The target is an IPT/TIG domain-containing protein from Betaproteobacteria.

Target sequence: MNFLKLRRVVWATLFVCGTAMAAPHASVPSVATVGRPVAVTGGGFNPGALISVRVTGPGDTVSMAAVVVAADGSLTHTLVVAQDGAHRVQLLLADGSAATPELLFQATR

Starting nanobody, numbered sequentially along the chain: QVKLEESGGGLVQAGRSLRLSCAASEHLSNIYIAGWFRQAPGKERESVAVITISDGETSYADSVKGRFTISRDNAKKTLYLQMNSLKPEDTAVYYCAAVTTKYKPSYSWGQGTQVTVSS

This is the structural model for those sequences.
Amino acid sequence: MNFLKLRRVVWATLFVCGTAMAAPHASVPSVATVGRPVAVTGGGFNPGALISVRVTGPGDTVSMAAVVVAADGSLTHTLVVAQDGAHRVQLLLADGSAATPELLFQATR
Amino acid sequence: QVKLEESGGGLVQAGRSLRLSCAASEHLSNIYIAGWFRQAPGKERESVAVITISDGETSYADSVKGRFTISRDNAKKTLYLQMNSLKPEDTAVYYCAAVTTKYKPSYSWGQGTQVTVSS
């Protein structure tokens, strides 16, 4: 077997994998106050990408907003919720797939 | 599914302004998110500006902040992009897009309008 052929295949595979910088990530405070701003922050997104922010709250309430990813791959989005209780935040890519794991927070009065 | 039609593209000198329009087939209250995207030759499509219809909040790409303004006119069912201080780097096909589904974003796209900025 030619070792040069094997090295070329491995190099090409690593080159493709090596184009990924960081996995997208996001966070939100686990507890928030109703009527007060809550920041969703994140990084590792493709610069200039559109991220939809879906918030699901008590009573199956759903809201949708959008944010453009900054040049450094970061994003920030401010939420204000009207109900106390559990809220779920899903960041979505333009194709509707999840960009990050779902985030959870509890809103209190 | 909403139909979108862009207009207002053309050839313009650097430093000048242009306003794009996007006529929607439905009242804007049926739309959750609307926005402008662009694709230059040999590049991937990128977000330019987006607006959340319910509260009017906007978000912009860093490359256009302070120069471009997204807006809407609910009575005319029209989305706008005001492009000021245009640069050759703004040359692209500009697309209007909208999301009418609240659970999973599914974008409806226009056909695009060419904007060419000459030095």

All structures and changes in binding described here are predicted, not measured.

## Candidate 1

The V99L/Y107F variant is predicted to bind tighter than the starting nanobody, and it becomes the parent. Both positions lie in CDR3. V99 has no steady contact, whereas the longer leucine reaches target M64. F107 keeps the tyrosine's contact with target L50 but loses A94. Added hydrophobic contact plausibly helps, though neither mutation is tested alone.

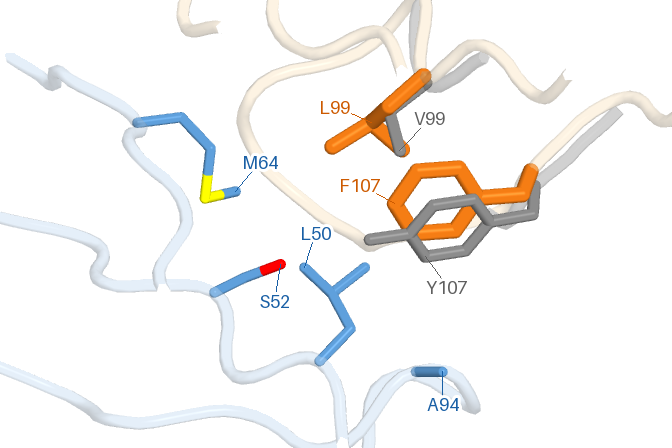
V99L/Y107F near target L50, S52, M64 and A94, with old side chains gray, new ones orange and target residues blue. Only one of the repeated predictions is pictured each time, with dashes for its possible hydrogen bonds; the discussion ignores those that don't recur across predictions.

## Candidate 2

I33M/P105Y is classed as strongly affinity-reducing in the prediction. In the parent, CDR1's I33 rests on the target's M64–A66 strand, and CDR3's P105 fits against target S52, L92 and G96. The variant cannot be placed reliably, so the cause is uncertain, but a flexible methionine or bulky tyrosine may spoil these fits.

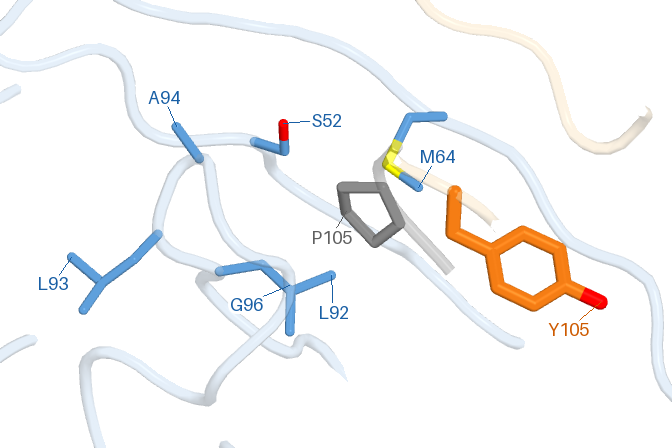
P105Y laid onto the parent's pose, near target S52, L92 and G96.

## Candidate 3

Introduced into the parent, I33L/S59N is a large predicted setback for binding. CDR2's S59 normally touches target V67 and hydrogen-bonds to the V68 backbone. Asparagine is larger, while leucine moves the branch point of I33. Either could disturb the fit along this strand, but there is no trustworthy pose to check.

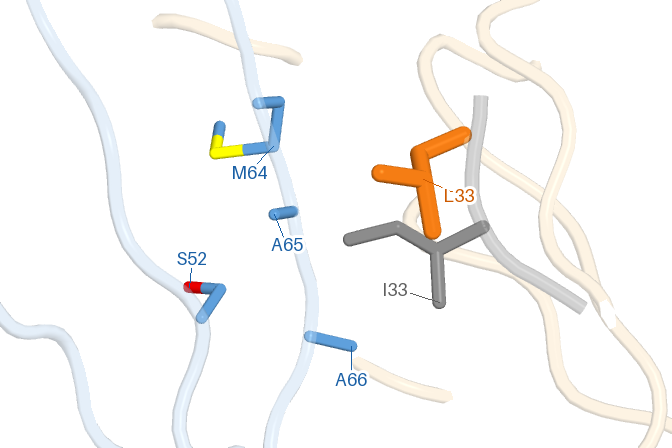
I33L beside target S52, M64, A65 and A66.

## Candidate 4

For complex formation, S59Q/F107M brings a large predicted loss. Q59 retains the serine's contacts, while M107 keeps target L50 and adds contact and a backbone hydrogen bond with A94. Binder Y32 gains target M64, and binder Y103 loses its backbone bond to target R54. These contacts do not explain so large a drop.

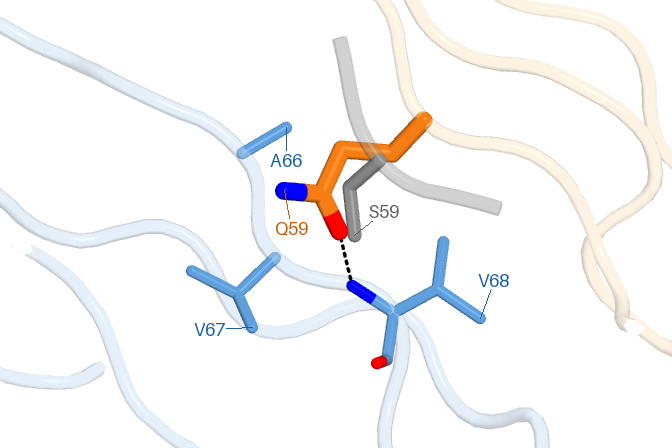
S59Q beside target A66, V67 and V68.

## Candidate 5

Between T52E/T100A and the parent, the predicted advantage goes to the parent by far. CDR2's T52 touches target A65 and hydrogen-bonds to the A66 backbone, while CDR3's T100 has no steady contact. Glutamate lacks the threonine hydroxyl, which may matter, although the variant's pose is too uncertain to tell.

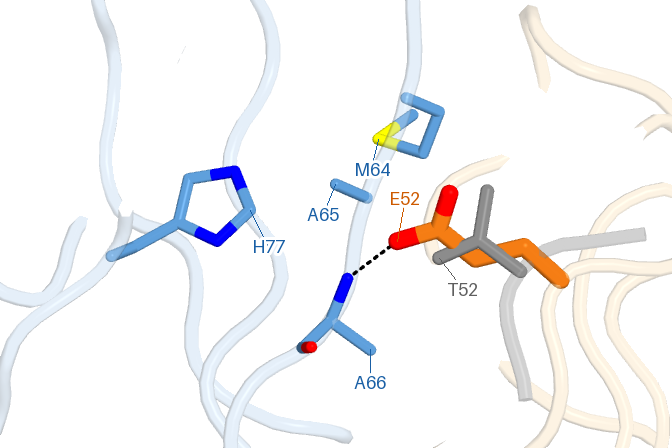
T52E near target M64, A65, A66 and H77.

## Candidate 6

The K102P/S106K variant is predicted to bind tighter and becomes the parent. In CDR3, P102 keeps the lysine's contact with target V62, adds M64 and forms a backbone hydrogen bond to R54, which binder Y103 gives up. Unlike the serine, K106 grazes target D95. Binder Y32 gains target M64 as L99 loses it. Proline may steady the loop, and lysine complements the aspartate's charge, but their shares are unknown.

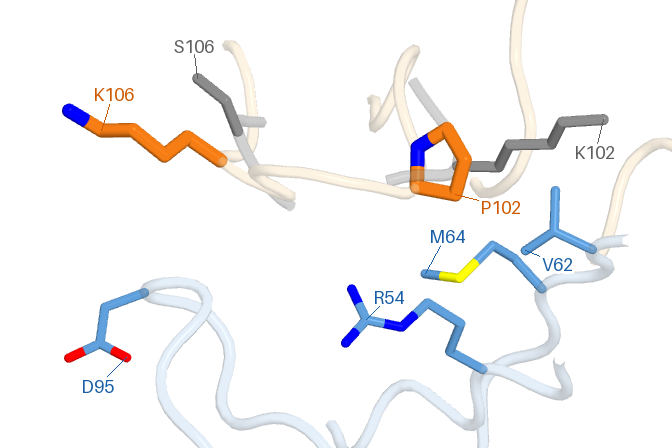
K102P/S106K with target R54, V62, M64 and D95.

## Candidate 7

T52E/T101D is classed as about affinity-neutral in the prediction, so the parent stays. E52 touches target M64 and A65 but lacks the bond to A66. CDR3 position 101 has no steady contact before or after. Binder D62 loses contact with target A70 and A71, while binder L99, K106 and F107 engage target M64, D95 and A94 more closely. Gains and losses may cancel.

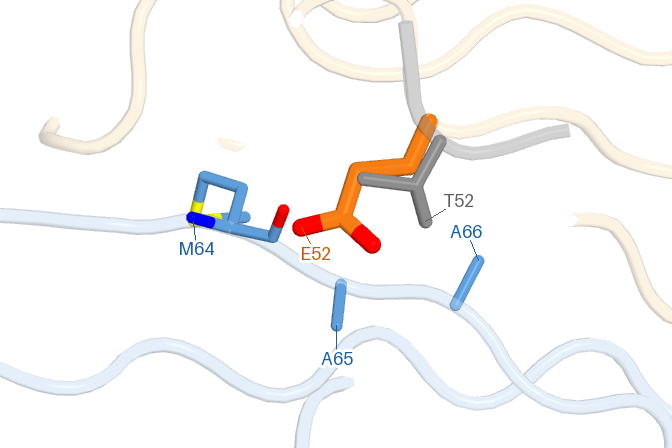
T52E beside target M64, A65 and A66.

## Candidate 8

Introduced into the parent, D55N/T101D is a predicted improvement for binding and is carried forward. Neither position 55, in CDR2, nor 101 steadily touches the target before or after. Elsewhere, binder I33 gains target S52, L99 regains M64 and K106 settles against D95. The effect is probably indirect, perhaps through loop shape. The last two gains also accompany T101D in candidate 7.

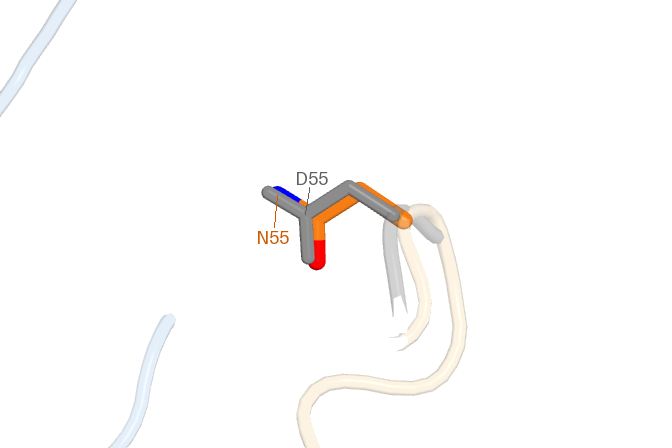
D55N, with no target residue close enough to be drawn.

## Candidate 9

On this new parent, T52E/T100A brings a predicted loss in complex formation. E52 again trades the bond to target A66 for contact with M64, position 100 still makes no steady contact, and binder I33 loses target S52. The missing bond is a plausible cost, but the neutral candidate 7 lacks it too, so T100A or the surrounding sequence may contribute.

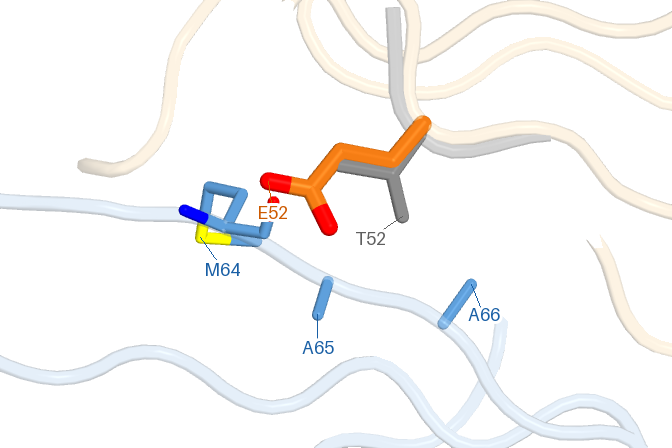
T52E with target M64, A65 and A66.

## Candidate 10

Comparing P105E/F107Y with the parent, the prediction heavily favors the parent. E105 still touches target L92 and G96, but puts a charge on a nonpolar patch and removes proline's rigidity. Y107 keeps target L50 and hydrogen-bonds to S52, while losing its contact and backbone bond with A94. Binder I33, S47 and L99 also lose contacts, suggesting a wider loosening.

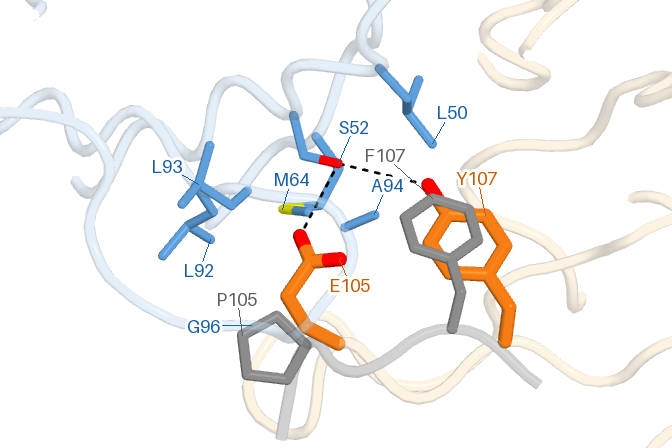
P105E/F107Y near target L50, S52, L92, A94 and G96.

## Candidate 11

The Y32L/N55D variant and the parent are predicted to bind about equally, and the parent is kept. In CDR1, leucine touches target M64 as tyrosine does, so a ring seems unnecessary. The restored D55 makes no steady contact, and binder I33 loses target S52 without evident cost. This hints that T101D matters more than D55N in candidate 8, although Y32L could mask a loss.

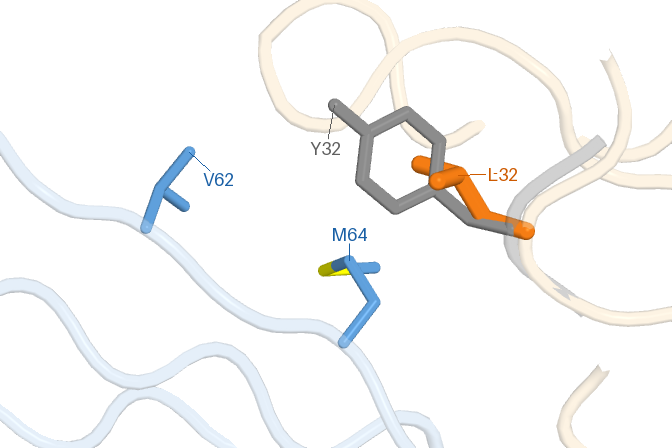
Y32L near target V62 and M64.

## Candidate 12

L99F/K106T is classed as strongly affinity-reducing in the prediction. F99 still touches target M64, and T106 replaces the lysine's contact with a hydrogen bond to the target D95 backbone. Binder F107 loses its bond to target A94, while I33 and S47 lose contacts with target S52 and L50. The larger ring at 99 may push neighboring residues out of place.

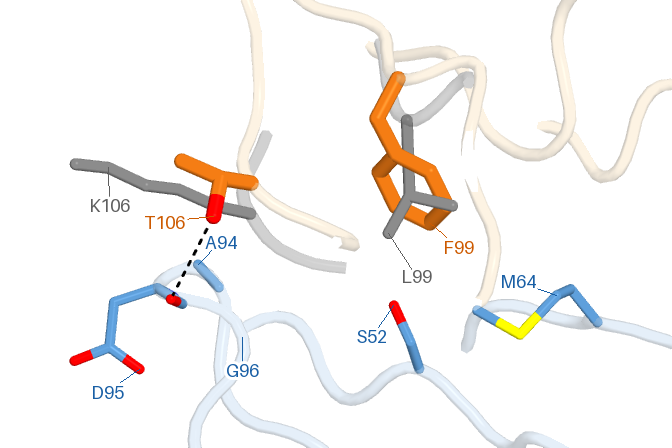
L99F/K106T near target S52, M64, A94 and D95.

## Candidate 13

Introduced into the parent, V50R/Y103V is a major predicted setback for binding. CDR2's V50 nestles among target L50, A66 and V68, a hydrophobic site that seems ill suited to a long, charged arginine. CDR3's Y103 lies against target V62, which valine may be too short to reach. Without a dependable pose, both explanations are tentative.

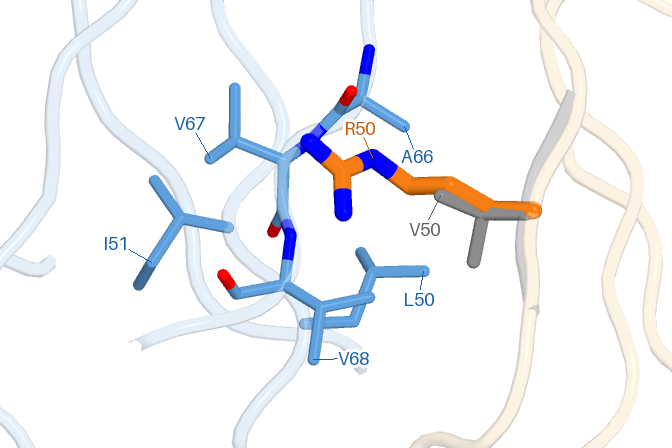
V50R laid onto the parent's pose, near target L50, A66 and V68.

## Candidate 14

Y32W/P102Q makes essentially no predicted difference to complex formation, and the parent stays. W32 keeps target M64 and adds S63. Q102 preserves the proline's contacts with target V62 and M64 and its bond to R54. That bond uses the binder's backbone, which may explain why proline is replaceable here.

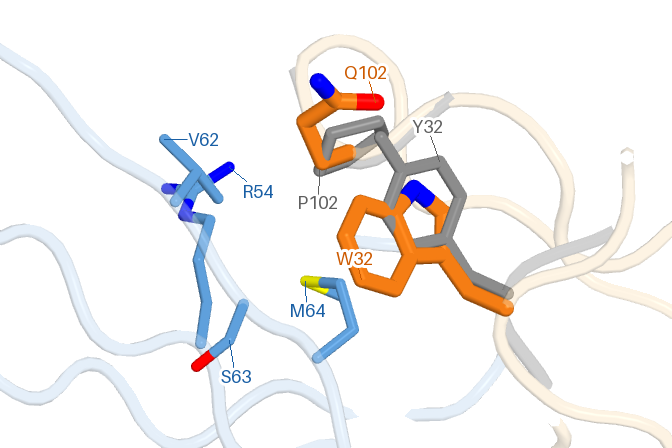
Y32W/P102Q with target R54, V62, S63 and M64.

## Candidate 15

Between Y32E/I33P and the parent, a wide predicted advantage goes to the parent. E32 only brushes target M64, and P33 keeps M64–A66 but loses S52. Binder T52 and F107 lose their bonds to target A66 and A94, and K106 leaves D95. A charge beside methionine, or a proline reshaping CDR1, could unsettle the interface.

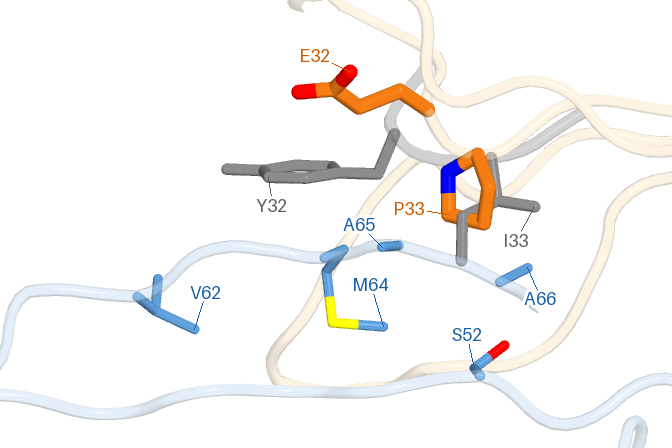
Y32E/I33P near target S52, M64, A65 and A66.

## Candidate 16

The Y103L/F107D variant is predicted to bind far more weakly than the parent. L103 no longer holds target V62, and D107 abandons L50 and A94. The pose shifts, and binder I33 loses target S52, M64 and A65. Replacing both rings probably removes hydrophobic support for CDR3, with aspartate a poor partner for a leucine.

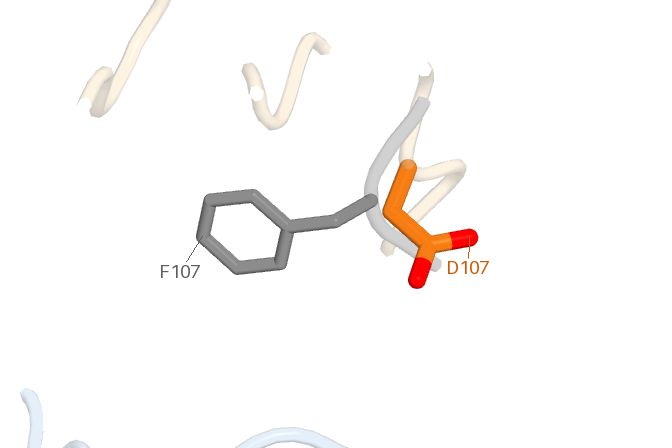
F107D with the parent laid onto the new pose, where no target residue is close enough to be drawn.

## Candidate 17

K106T/F107L is classed as roughly affinity-neutral in the prediction and is not kept. T106 lightly touches target A94–G96. L107 retains target L50 and A94 without the backbone bond, and binder S59 gains contact with target V68. Leucine apparently supplies enough hydrophobic surface. Since K106T is tolerated here, L99F becomes the likelier cause of the loss in candidate 12.

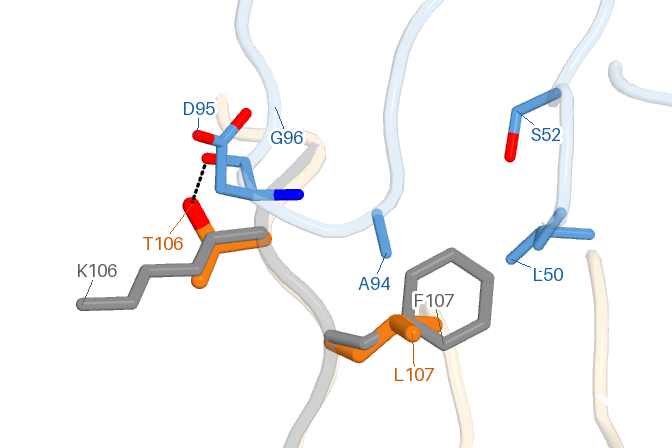
K106T/F107L near target L50, A94, D95 and G96.

## Candidate 18

Introduced into the parent, T52L/Y103V is a large predicted setback for binding. L52 still touches target A65, but its side chain cannot hydrogen-bond to A66. V103 loses target V62 and only skims R54, and binder I33 loses target S52. Every candidate that shrinks Y103 fares much worse, though always alongside another mutation.

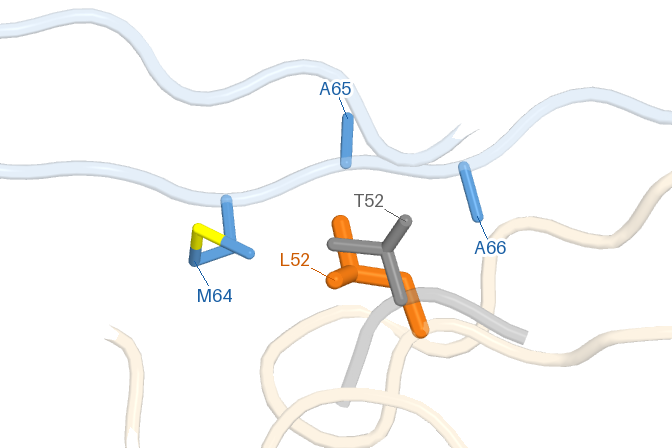
T52L beside target M64, A65 and A66.

## The final design

The best design is candidate 8, which carries D55N/V99L/T101D/K102P/S106K/Y107F. It has a confidently modelled interface and is predicted to bind far better than the starting nanobody.

Final sequence: QVKLEESGGGLVQAGRSLRLSCAASEHLSNIYIAGWFRQAPGKERESVAVITISNGETSYADSVKGRFTISRDNAKKTLYLQMNSLKPEDTAVYYCAALTDPYKPKFSWGQGTQVTVSS

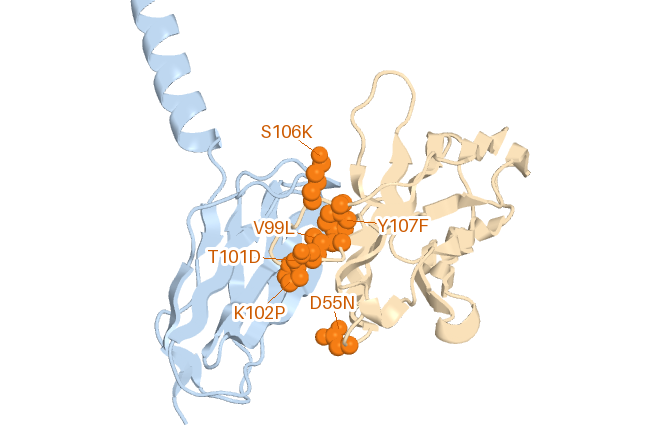
The final complex, with the target pale blue, the binder pale orange and side chains that differ from the start as orange spheres.

The predictions favor a binder that covers the target's nonpolar strand surface and hydrogen-bonds to its exposed backbone. Binder F37, V50 and F107 cover target L50, while Y32, I33, L99 and P102 gather around target M64. Binder S47 bonds to the target backbone at G48 and L50, T52 at A66, S59 at V68 and D62 at A71.

Because mutations come in pairs, preferences for single positions are inferences. The predictions favor isoleucine at binder position 33, valine at 50, small hydroxyl side chains at 52 and 59, leucine at 99, tyrosine at 103, proline at 105 and phenylalanine or leucine at 107. Position 32 accepts several large hydrophobic residues, 102 proline or glutamine, and 106 lysine or threonine. Aspartate at 101 may help indirectly. The changes to avoid are charges against the hydrophobic patches, extra bulk at 59, 99 or 105, and a smaller side chain at 103.